Target, a threonine/serine exporter family protein from Enterocloster aldenensis: MEVSRYLDLFVDIGQAMLEAGAGIHRVEDTIYRLCGAYGLGRADIFAIRSLILVTIREDTGKSYTDSRRIYGIGTNMARLEELNALSRYICRERPEAAEIDSEKGRMRGEEDEGKI

Starting nanobody binder, numbered sequentially along its chain: QVQLVESGGGPVEAGGSLRLSCAASGRTKSIILMAWFRQAPGKEREFLSVLNWNLGTTSIADSVKGRFTMSRDPAKITVYLQMNGLKPEDTAVYYCAAITTDSGGWRSDPSAYGDWGQGTQVTVSS

Predicted structure:
């Protein structure tokens, strides 16, 4: 399993939170906590309404960068509550990447169907 | 709290090999990273390698890259340091350390680690 795979999953969560209307500071804090829970390295997170940029630096000089262009921000409090709960679960239980993928897919399916 | 116990140190001739072990006990579910450091007489602790417990990935300090390898046994909650091509300058006390709460500091910084073993002596003769 790779740092970049987990970074990608965590930025997916942050992106979903931002699109659901979370404040910038909360999005950055969530990604930071997720990266820290898995010990991915020294994380620098920069988010604005149109972009999330994350760089992970290792002591060896190796770095990993992920960026997401954000095209739209709405307001979905139920979705935001679900994403906050997921992030807390991930920080606590530290599941394998496959389980995180599965939970993200389930939540996306529920969002598409519920369109609140 | 995690308890760490190193073993496998001892005397070895130059060019030889040793495998160090560090067994963890206590609140081992909280382990995020495990690392090896060493301290030669009169020197500061030197970072050697770190293993990410959940990812299974490792990083090795440049000074020992190619000679030392870190690995783990998840069933035994144990990490290893395989040391090949040993030199007299590798003589030191070798320490195992763990991070259970990541504060964002550098993994090569001893102050980032909250749990430490007692150390095991490695002595390399010429």
């Amino acid at each position: 399993m790779e740092v970049s795979r987990y970074l990608d999953l965590f930025v997916d969560i942050g992106q979903a939170m931002l699109e659901a209307g979370a404040g910038i500071h909360r999005v950055e804090d969530t990604i930071y906590r997720l990266c820290g829970a898995y010990g991915l390295g020294r994380a620098d997170i920069f988010a604005i309404r149109s972009l999330i940029l994350v760089t992970i630096r290792e002591d060896t000089g190796k770095s990993y960068t992920d960026s997401r262009r954000i095209y739209g921000i709405g307001t979905n409090m139920a979705r935001l509550e679900e994403l906050n709960a997921l992030s807390r679960y991930i920080c606590r239980e530290r599941p394998e990447a496959a389980e995180i993928d599965s939970e993200k897919g389930r939540m996306r399916g529920e969002e598409d169907e519920g369109k609140i | 709290q995690v308890q760490l116990v190193e073993s496998g140190g001892g005397p070895v001739e130059a060019g030889g090999s040793l495998r160090l072990s560090c067994a963890a006990s206590g609140r081992t579910k909280s382990i995020i990273l495990m690392a090896w450091f060493r301290q030669a007489p009169g020197k500061e602790r030197e970072f050697l390698s770190v293993l990410n417990w959940n990812l299974g990935t490792t990083s090795i300090a440049d000074s020992v890259k190619g000679r030392f390898t870190m690995s783990r046994d998840p069933a035994k909650i144990t990490v290893y340091l395989q040391m090949n091509g040993l030199k007299p300058e590798d003589t030191a006390v070798y320490y195992c350390a763990a991070i259970t709460t990541d504060s964002g500091g550098w993994r090569s910084d001893p102050s980032a680690y909250g749990d430490w073993g007692q150390g095991t002596q490695v002595t390399v003769s010429s």

All structures and outcomes here are computed predictions, not laboratory measurements.

## Variant 1

The binder takes p.Asn52Glu (CDR2) and p.Gly104Ser (CDR3). Asn52 hydrogen-bonds to the backbone of target Tyr38 and Gly39, while Gly104 grazes target Tyr32 and Arg42.

In this model, the pair appears to leave the binder far worse at binding, with no reliable placement on the target. Glutamate cannot donate hydrogen bonds as asparagine does, which may matter. The starting design remains the parent.

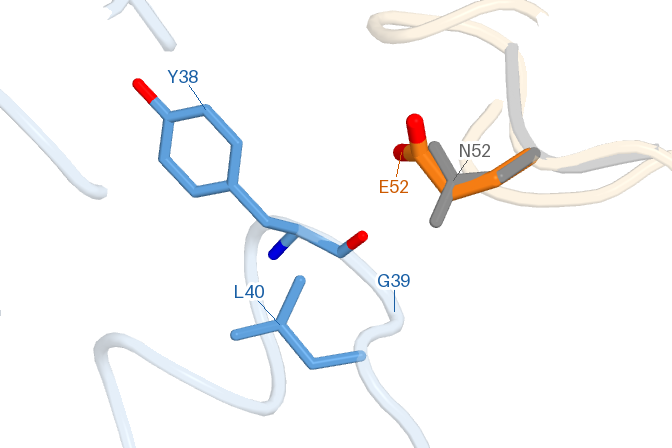
p.Asn52Glu, overlaid on the parent's pose near target Tyr38 and Gly39, with old side chain gray, new orange and target blue. In every panel, a dashed line is a polar contact in that particular model; the text follows the consensus of the predictions, so the two can differ.

## Variant 2

The mutations are p.Asn52Pro and p.Trp106Glu. Asn52 bonds to the target backbone, and Trp106 (CDR3) lies against target Arg42, Arg57 and Asp59.

With both introduced, predicted affinity falls, and the parent stays. Pro52 only rests against target Gly39, and Glu106 sits near the like-charged target Asp59. Lost hydrogen bonds and repulsion could both contribute.

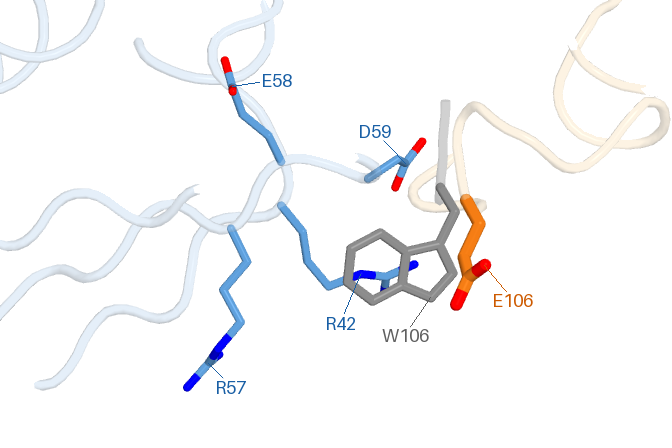
p.Trp106Glu with target Arg42, Arg57 and Asp59.

## Variant 3

Here p.Lys29Tyr (CDR1) accompanies p.Arg107Asn (CDR3). The backbone of Lys29 bonds to target Arg94. Arg107 touches target Gly41 and bonds through its backbone to target Asp59.

The variant's modelled grip is far looser than before, so it is dropped. No dependable pose emerges, leaving no contacts to explain why.

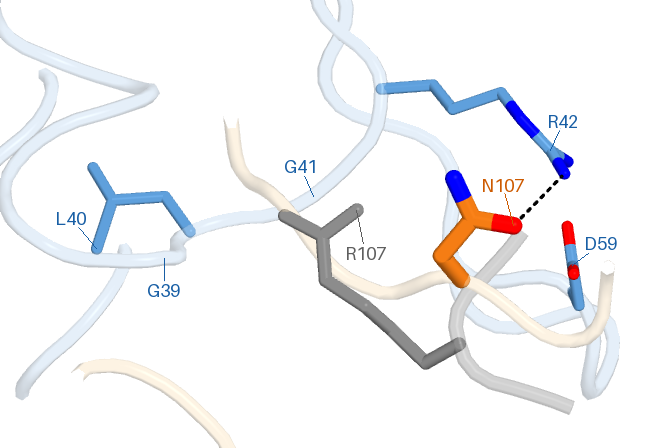
p.Arg107Asn with target Gly41 and Asp59.

## Variant 4

This variant combines p.Asn54Val (CDR2) and p.Asp102Phe (CDR3). Asn54 touches and hydrogen-bonds to target Arg94, and Asp102 rests on target Gly36.

After these mutations, predicted affinity is higher, and the variant becomes the parent. Val54 contacts target Tyr38 and Arg94, Phe102 covers target Gly36, and binder Arg107 gains a salt bridge to target Asp59. Nonpolar side chains probably suit this helix surface, where glycine leaves room for a ring.

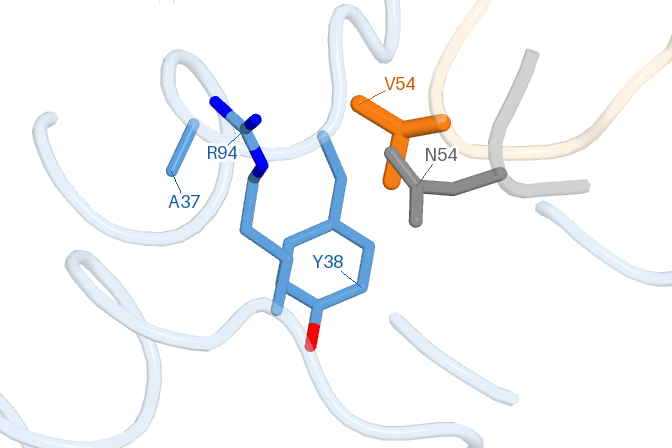
p.Asn54Val with target Tyr38 and Arg94.

## Variant 5

Two CDR3 neighbors change, through p.Ser103Asn and p.Gly104Phe. Both original residues brush target Tyr32, and Gly104 also skims target Arg42.

The model suggests the binder is no better or worse at binding, and the parent is kept. Phe104 meets target Tyr32 and Ala43, but Asn103 has no stable contact and binder Ser108 fits less closely against target Asp59. Gains and losses may cancel.

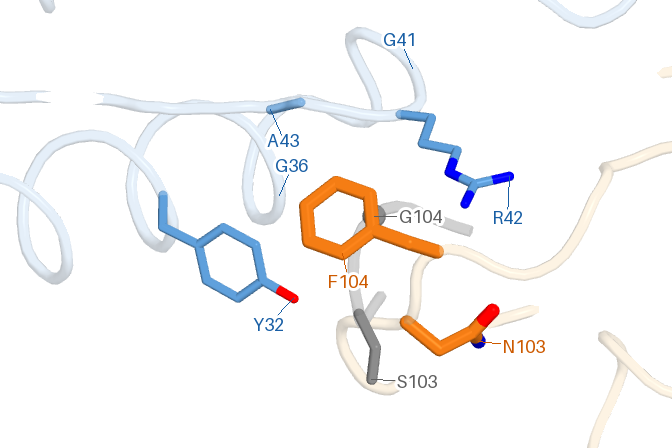
p.Gly104Phe and p.Ser103Asn with target Tyr32, Arg42 and Ala43.

## Variant 6

The mutations are p.Leu33Val (CDR1), p.Phe102Ala, p.Gly104Ala and p.Ser108Thr (CDR3). Leu33 grazes target Gly39, Phe102 covers target Gly36, Gly104 skims target Tyr32 and Arg42, and Ser108 hydrogen-bonds to target Asp59.

With these introduced, computed affinity falls, so none is kept. Thr108 touches target Asp59 without bonding, and binder Arg107 loses its salt bridge. That and the smaller surface of Ala102 are plausible causes.

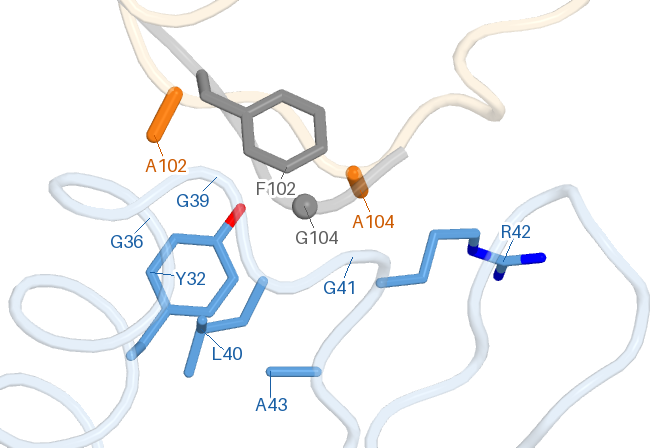
p.Phe102Ala and p.Gly104Ala with target Tyr32, Gly36 and Arg42.

## Variant 7

This variant pairs p.Leu55Ile (CDR2) with p.Gly104Asn. Leu55 leans on target Tyr6, and Gly104 only skims target Tyr32 and Arg42.

Its predicted grip is tighter than before, making it the new parent. Ile55 keeps the Tyr6 contact. Asn104 nestles against target Tyr32 and Arg42, bonding to Arg42 through its own backbone and to the backbone of target Ala43. These bonds to the target strand may outweigh the loss of binder Arg107's salt bridge.

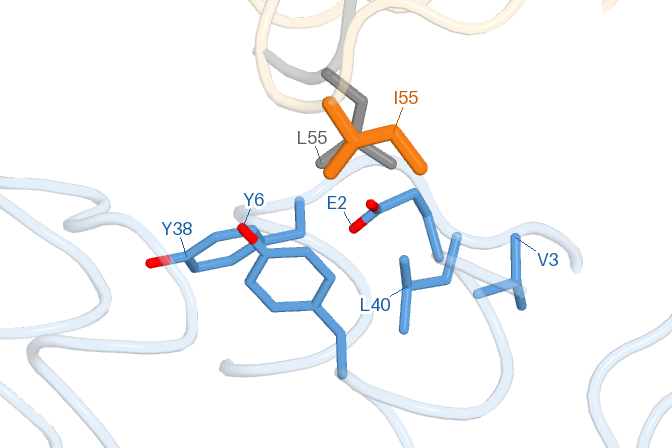
p.Leu55Ile with target Glu2, Val3 and Tyr6.

## Variant 8

The binder takes p.Asn52Gln, p.Phe102Trp, p.Asn104Tyr and p.Trp106Tyr. Both asparagines bond to the target backbone, Phe102 covers target Tyr32 and Gly36, and Trp106 spans target Arg42 and Arg57 through Asp59.

After these mutations, expected affinity is lower, and the parent stands. Gln52 bonds only to target Gly39, Trp102 loses target Tyr32, Tyr104 forms no hydrogen bonds, and Tyr106 merely grazes target Asp59. A new salt bridge from binder Arg107 to target Glu58 apparently cannot compensate.

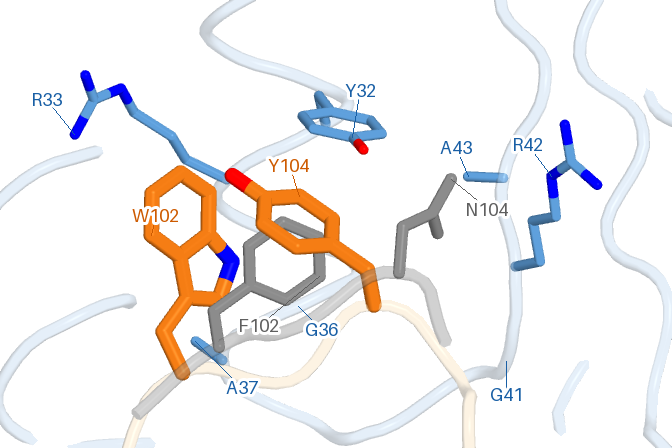
p.Asn104Tyr and p.Phe102Trp with target Tyr32, Gly36 and Ala43.

## Variant 9

The mutations are p.Ile31Thr (CDR1), p.Ile55Lys, p.Ser59Leu (CDR2) and p.Phe102His. On the target, Ile31's backbone bonds to Arg94, Ile55 touches Tyr6, Ser59 brushes Thr60, and Phe102 covers Tyr32 and Gly36.

In this model, the binder appears far worse at binding and finds no trustworthy pose. Making two hydrophobic contact residues polar may be responsible, though contacts cannot confirm it. The parent is unchanged.

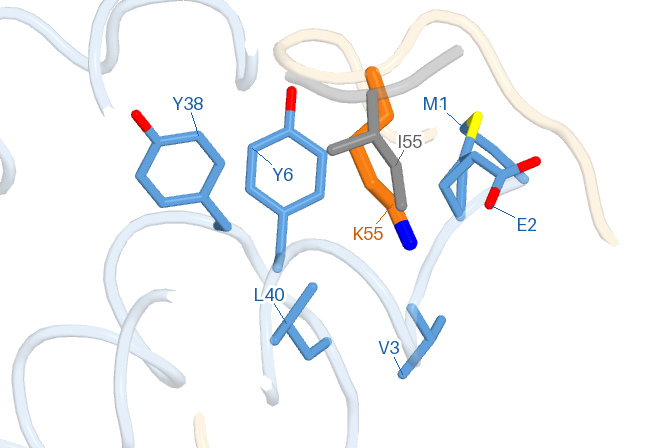
p.Ile55Lys with target Glu2, Tyr6 and Tyr38.

## Variant 10

This variant carries p.Val54Phe, p.Ser59Ile, p.Phe102Tyr and p.Asn104Ser. On the target, Val54 touches Tyr38 and Arg94, Ser59 brushes Thr60, Phe102 covers Tyr32 and Gly36, and Asn104 bonds to Arg42 and Ala43.

With these introduced, predicted affinity falls sharply, and all are discarded. Phe54 keeps its partners and Ile59 settles against target Thr60, but Tyr102 loses target Tyr32 and Ser104 makes no hydrogen bonds. The CDR3 losses probably dominate.

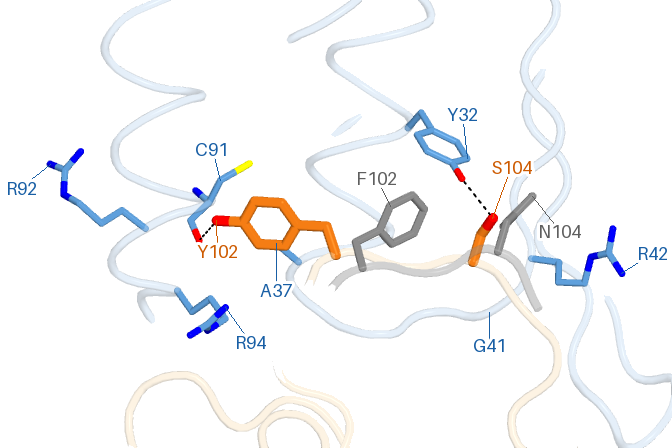
p.Phe102Tyr and p.Asn104Ser with target Tyr32 and Arg42.

## Variant 11

Here p.Lys29Gln joins p.Ser108Gly. Lys29 bonds through its backbone to target Arg94, and Ser108 bonds through both backbone and side chain to target Asp59.

The modelled grip is looser than before, so the parent stays. Gln29 preserves its bond, but Gly108 hardly reaches target Asp59, and binder Trp106 loses target Arg57. In this setting, glycine may let the loop slip.

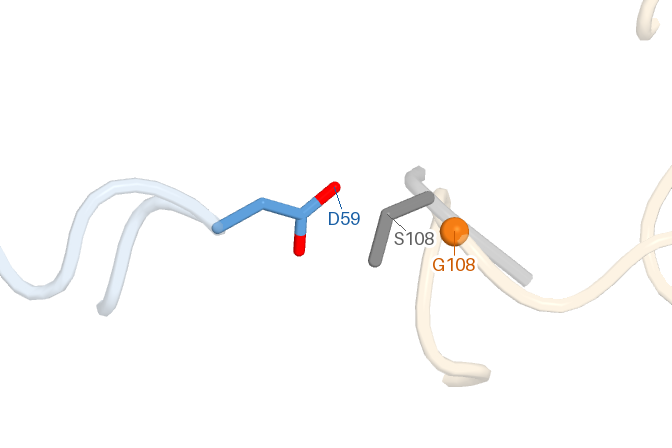
p.Ser108Gly with target Asp59.

## Variant 12

The mutations are p.Val54Asn and p.Phe102Tyr. Val54 sits against target Tyr38 and Arg94, and Phe102 against target Tyr32 and Gly36.

After this pair, predicted affinity is much lower, and neither is kept. Asn54 loses target Tyr38, and Tyr102 again loses target Tyr32. Both add polar groups where nonpolar contact seems preferred.

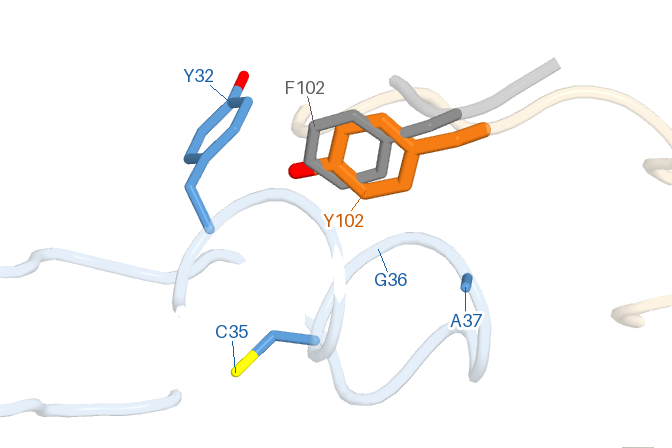
p.Phe102Tyr with target Tyr32 and Gly36.

## Variant 13

The binder takes p.Gly56Asn (CDR2) with p.Trp106Arg, p.Ser108Gly and p.Ala112Glu (CDR3). Gly56 and Ala112 have no lasting contacts, Trp106 spans target Arg42 and Arg57 through Asp59, and Ser108 bonds to target Asp59.

The model suggests the binder is better at binding, and this becomes the parent. Asn56 and Glu112 make no stable contacts, Arg106 lies against target Arg42 despite their like charges, and Gly108 now keeps the backbone bond to target Asp59. Binder Ile32 gains target Ala37, Ile55 gains target Glu2, and Thr101 replaces Ile31 in bonding to target Arg94. The loops may have settled into a better fit, but no single mutation can be credited.

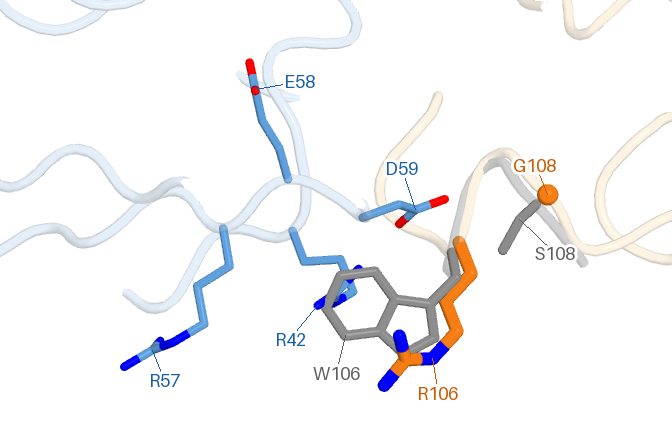
p.Trp106Arg and p.Ser108Gly with target Arg42 and Asp59.

## Variant 14

This variant combines p.Ile32Leu (CDR1), p.Asn104Asp, p.Arg106Tyr and p.Arg107Val. On the target, Ile32 touches Ala37 and Arg94, Asn104 bonds to Tyr32 and Ala43, Arg106 meets Arg42, and Arg107 bonds to Gly39, Leu40 and Asp59.

With these introduced, computed affinity falls steeply, and the parent is retained. Leu32 broadens its contact, but Tyr106 shifts to target Asp59, Asp104 loses target Ala43, and Val107 loses target Gly39 and Leu40. Neither aspartate's nor valine's side chain can donate hydrogen bonds to the target backbone, which likely matters.

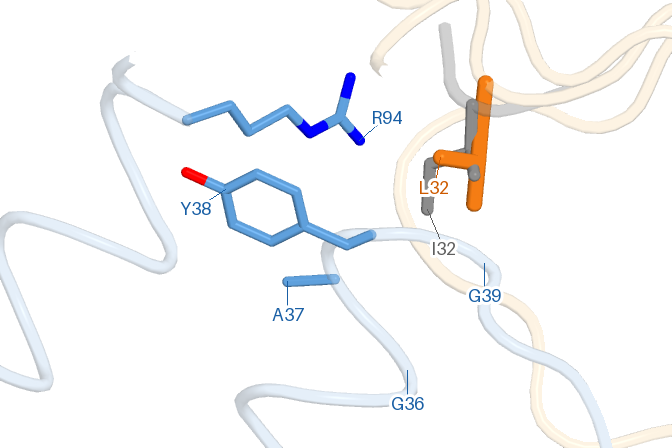
p.Ile32Leu with target Ala37, Tyr38, Gly39 and Arg94.

## Variant 15

The mutations are p.Ile55Asn and p.Phe102Ser. Ile55 contacts target Glu2 and Tyr6, and Phe102 covers target Tyr32, Arg33 and Gly36.

The predicted grip is far looser than before, so the variant is dropped. Asn55 keeps only target Glu2, Ser102 just skims the helix, and binder Asn104 and Arg107 both lose hydrogen bonding. The hydrophobic contacts may help hold those polar neighbors in position.

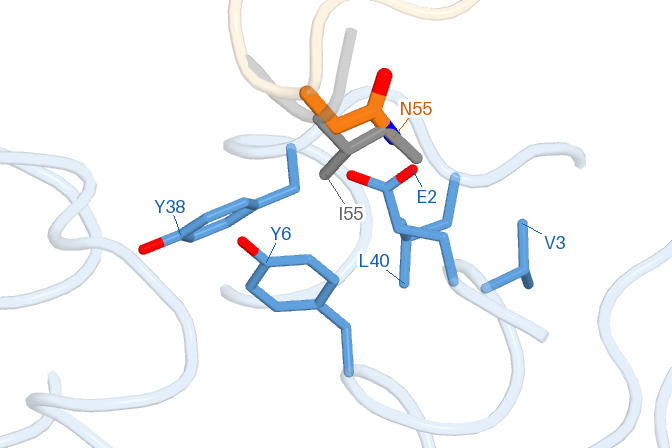
p.Ile55Asn with target Glu2 and Tyr6.

## Variant 16

The binder takes p.Lys29Arg, p.Ile99Ser (CDR3), p.Asn104Pro and p.Gly108Ser. Lys29 brushes target Arg94, Ile99 has no stable contact, Asn104 bonds to target Tyr32 and Ala43, and Gly108 bonds to target Asp59.

After these mutations, expected affinity is much lower, and the parent stands. Arg29 gains a backbone bond to target Arg94 and Ser108 keeps its own, but Pro104 forms none. Binder Thr101, Ser103 and Arg107 also lose bonds, suggesting that proline or Ser99 distorts CDR3.

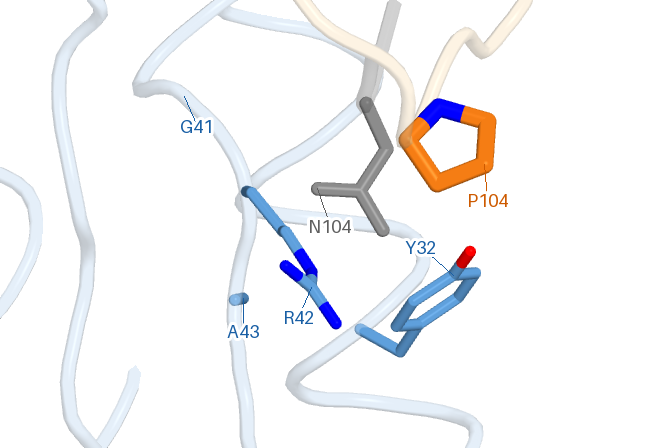
p.Asn104Pro with target Tyr32, Arg42 and Ala43.

## Variant 17

Here p.Ile55Asn comes with p.Arg106Phe. Ile55 touches target Glu2 and Tyr6, and Arg106 lies against target Arg42.

In this model, the binder appears far worse at binding, so neither is kept. Asn55 again loses target Tyr6, and Phe106 trades target Arg42 for Asp59. Either loss could outweigh any relief from charge repulsion.

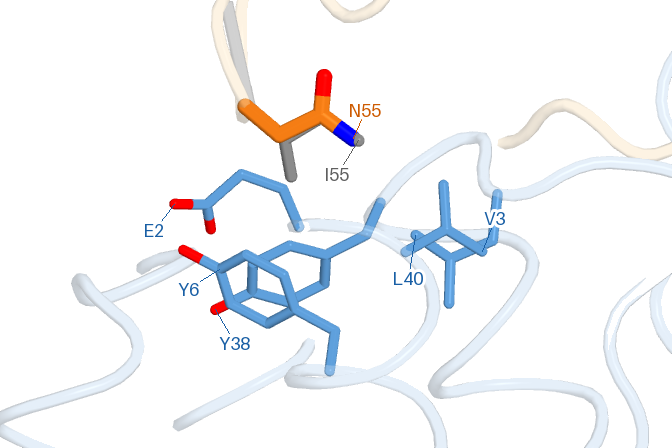
p.Ile55Asn with target Glu2, Val3 and Tyr6.

## Variant 18

The mutations are p.Ser103Leu and p.Asn104Val. Ser103 shares a backbone hydrogen bond with target Gly36, and Asn104 bonds to target Tyr32 and Ala43.

With both introduced, predicted affinity falls sharply, and the parent stays. Leu103 keeps its bond and adds contact with target Gly39, but Val104 only grazes the target. Binder Ile32 and Thr101 also lose contacts, perhaps because the loop lacks its asparagine anchor.

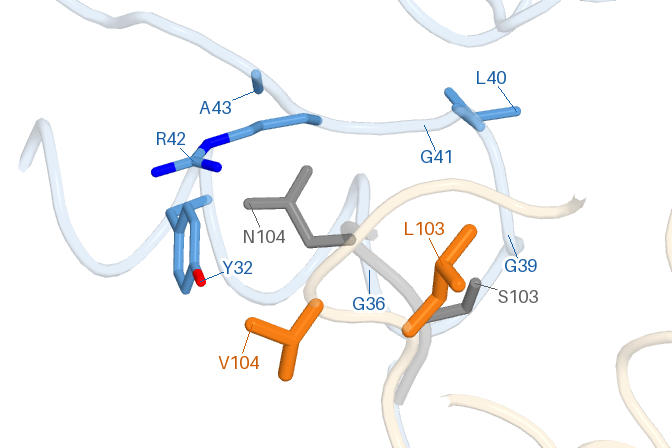
p.Ser103Leu and p.Asn104Val with target Tyr32, Gly36 and Ala43.

## Overall design

Variant 13 is the best design, with a confidently modelled interface and far stronger predicted binding than the start. It carries p.Asn54Val, p.Leu55Ile, p.Gly56Asn, p.Asp102Phe, p.Gly104Asn, p.Trp106Arg, p.Ser108Gly and p.Ala112Glu.

Final sequence: QVQLVESGGGPVEAGGSLRLSCAASGRTKSIILMAWFRQAPGKEREFLSVLNWVINTTSIADSVKGRFTMSRDPAKITVYLQMNGLKPEDTAVYYCAAITTFSNGRRGDPSEYGDWGQGTQVTVSS

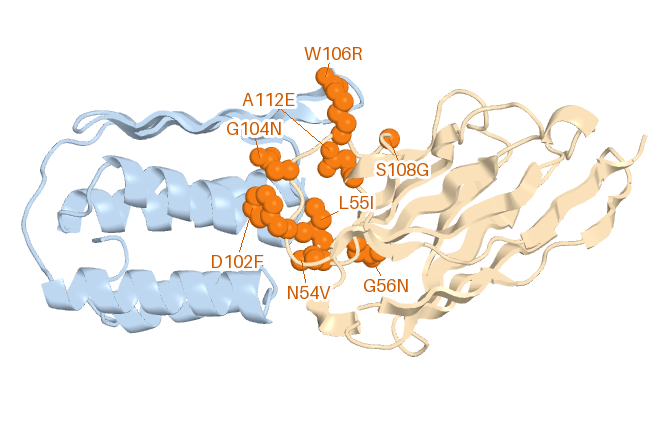
The final complex, with target pale blue, binder pale orange and side chains that differ from the start as orange spheres.

## What the target favors

Mutations were always tested in combination, so individual preferences are inferred. The predictions favor nonpolar binder side chains against the target's helices: Phe102 over Tyr32, Arg33 and Gly36, Val54 against Tyr38, Ile55 against Tyr6, and Ile32 against Ala37.

They also favor binder hydrogen-bond donors facing the target backbone: Asn52 to Tyr38 and Gly39, Asn104 to Ala43, and Arg107 to Gly39 and Leu40. The binder's own backbone adds bonds at positions 101, 103, 107 and 108, to target Arg94, Gly36 and Asp59. Arg106 and Gly108 are favored as a combination with their accompanying mutations, since Gly108 fares worse in another setting.

The predictions argue against polar residues at binder positions 54 and 55, replacing Phe102 even with another aromatic, putting an acid at 106 near target Asp59, and giving up the donors at 52, 104 or 107.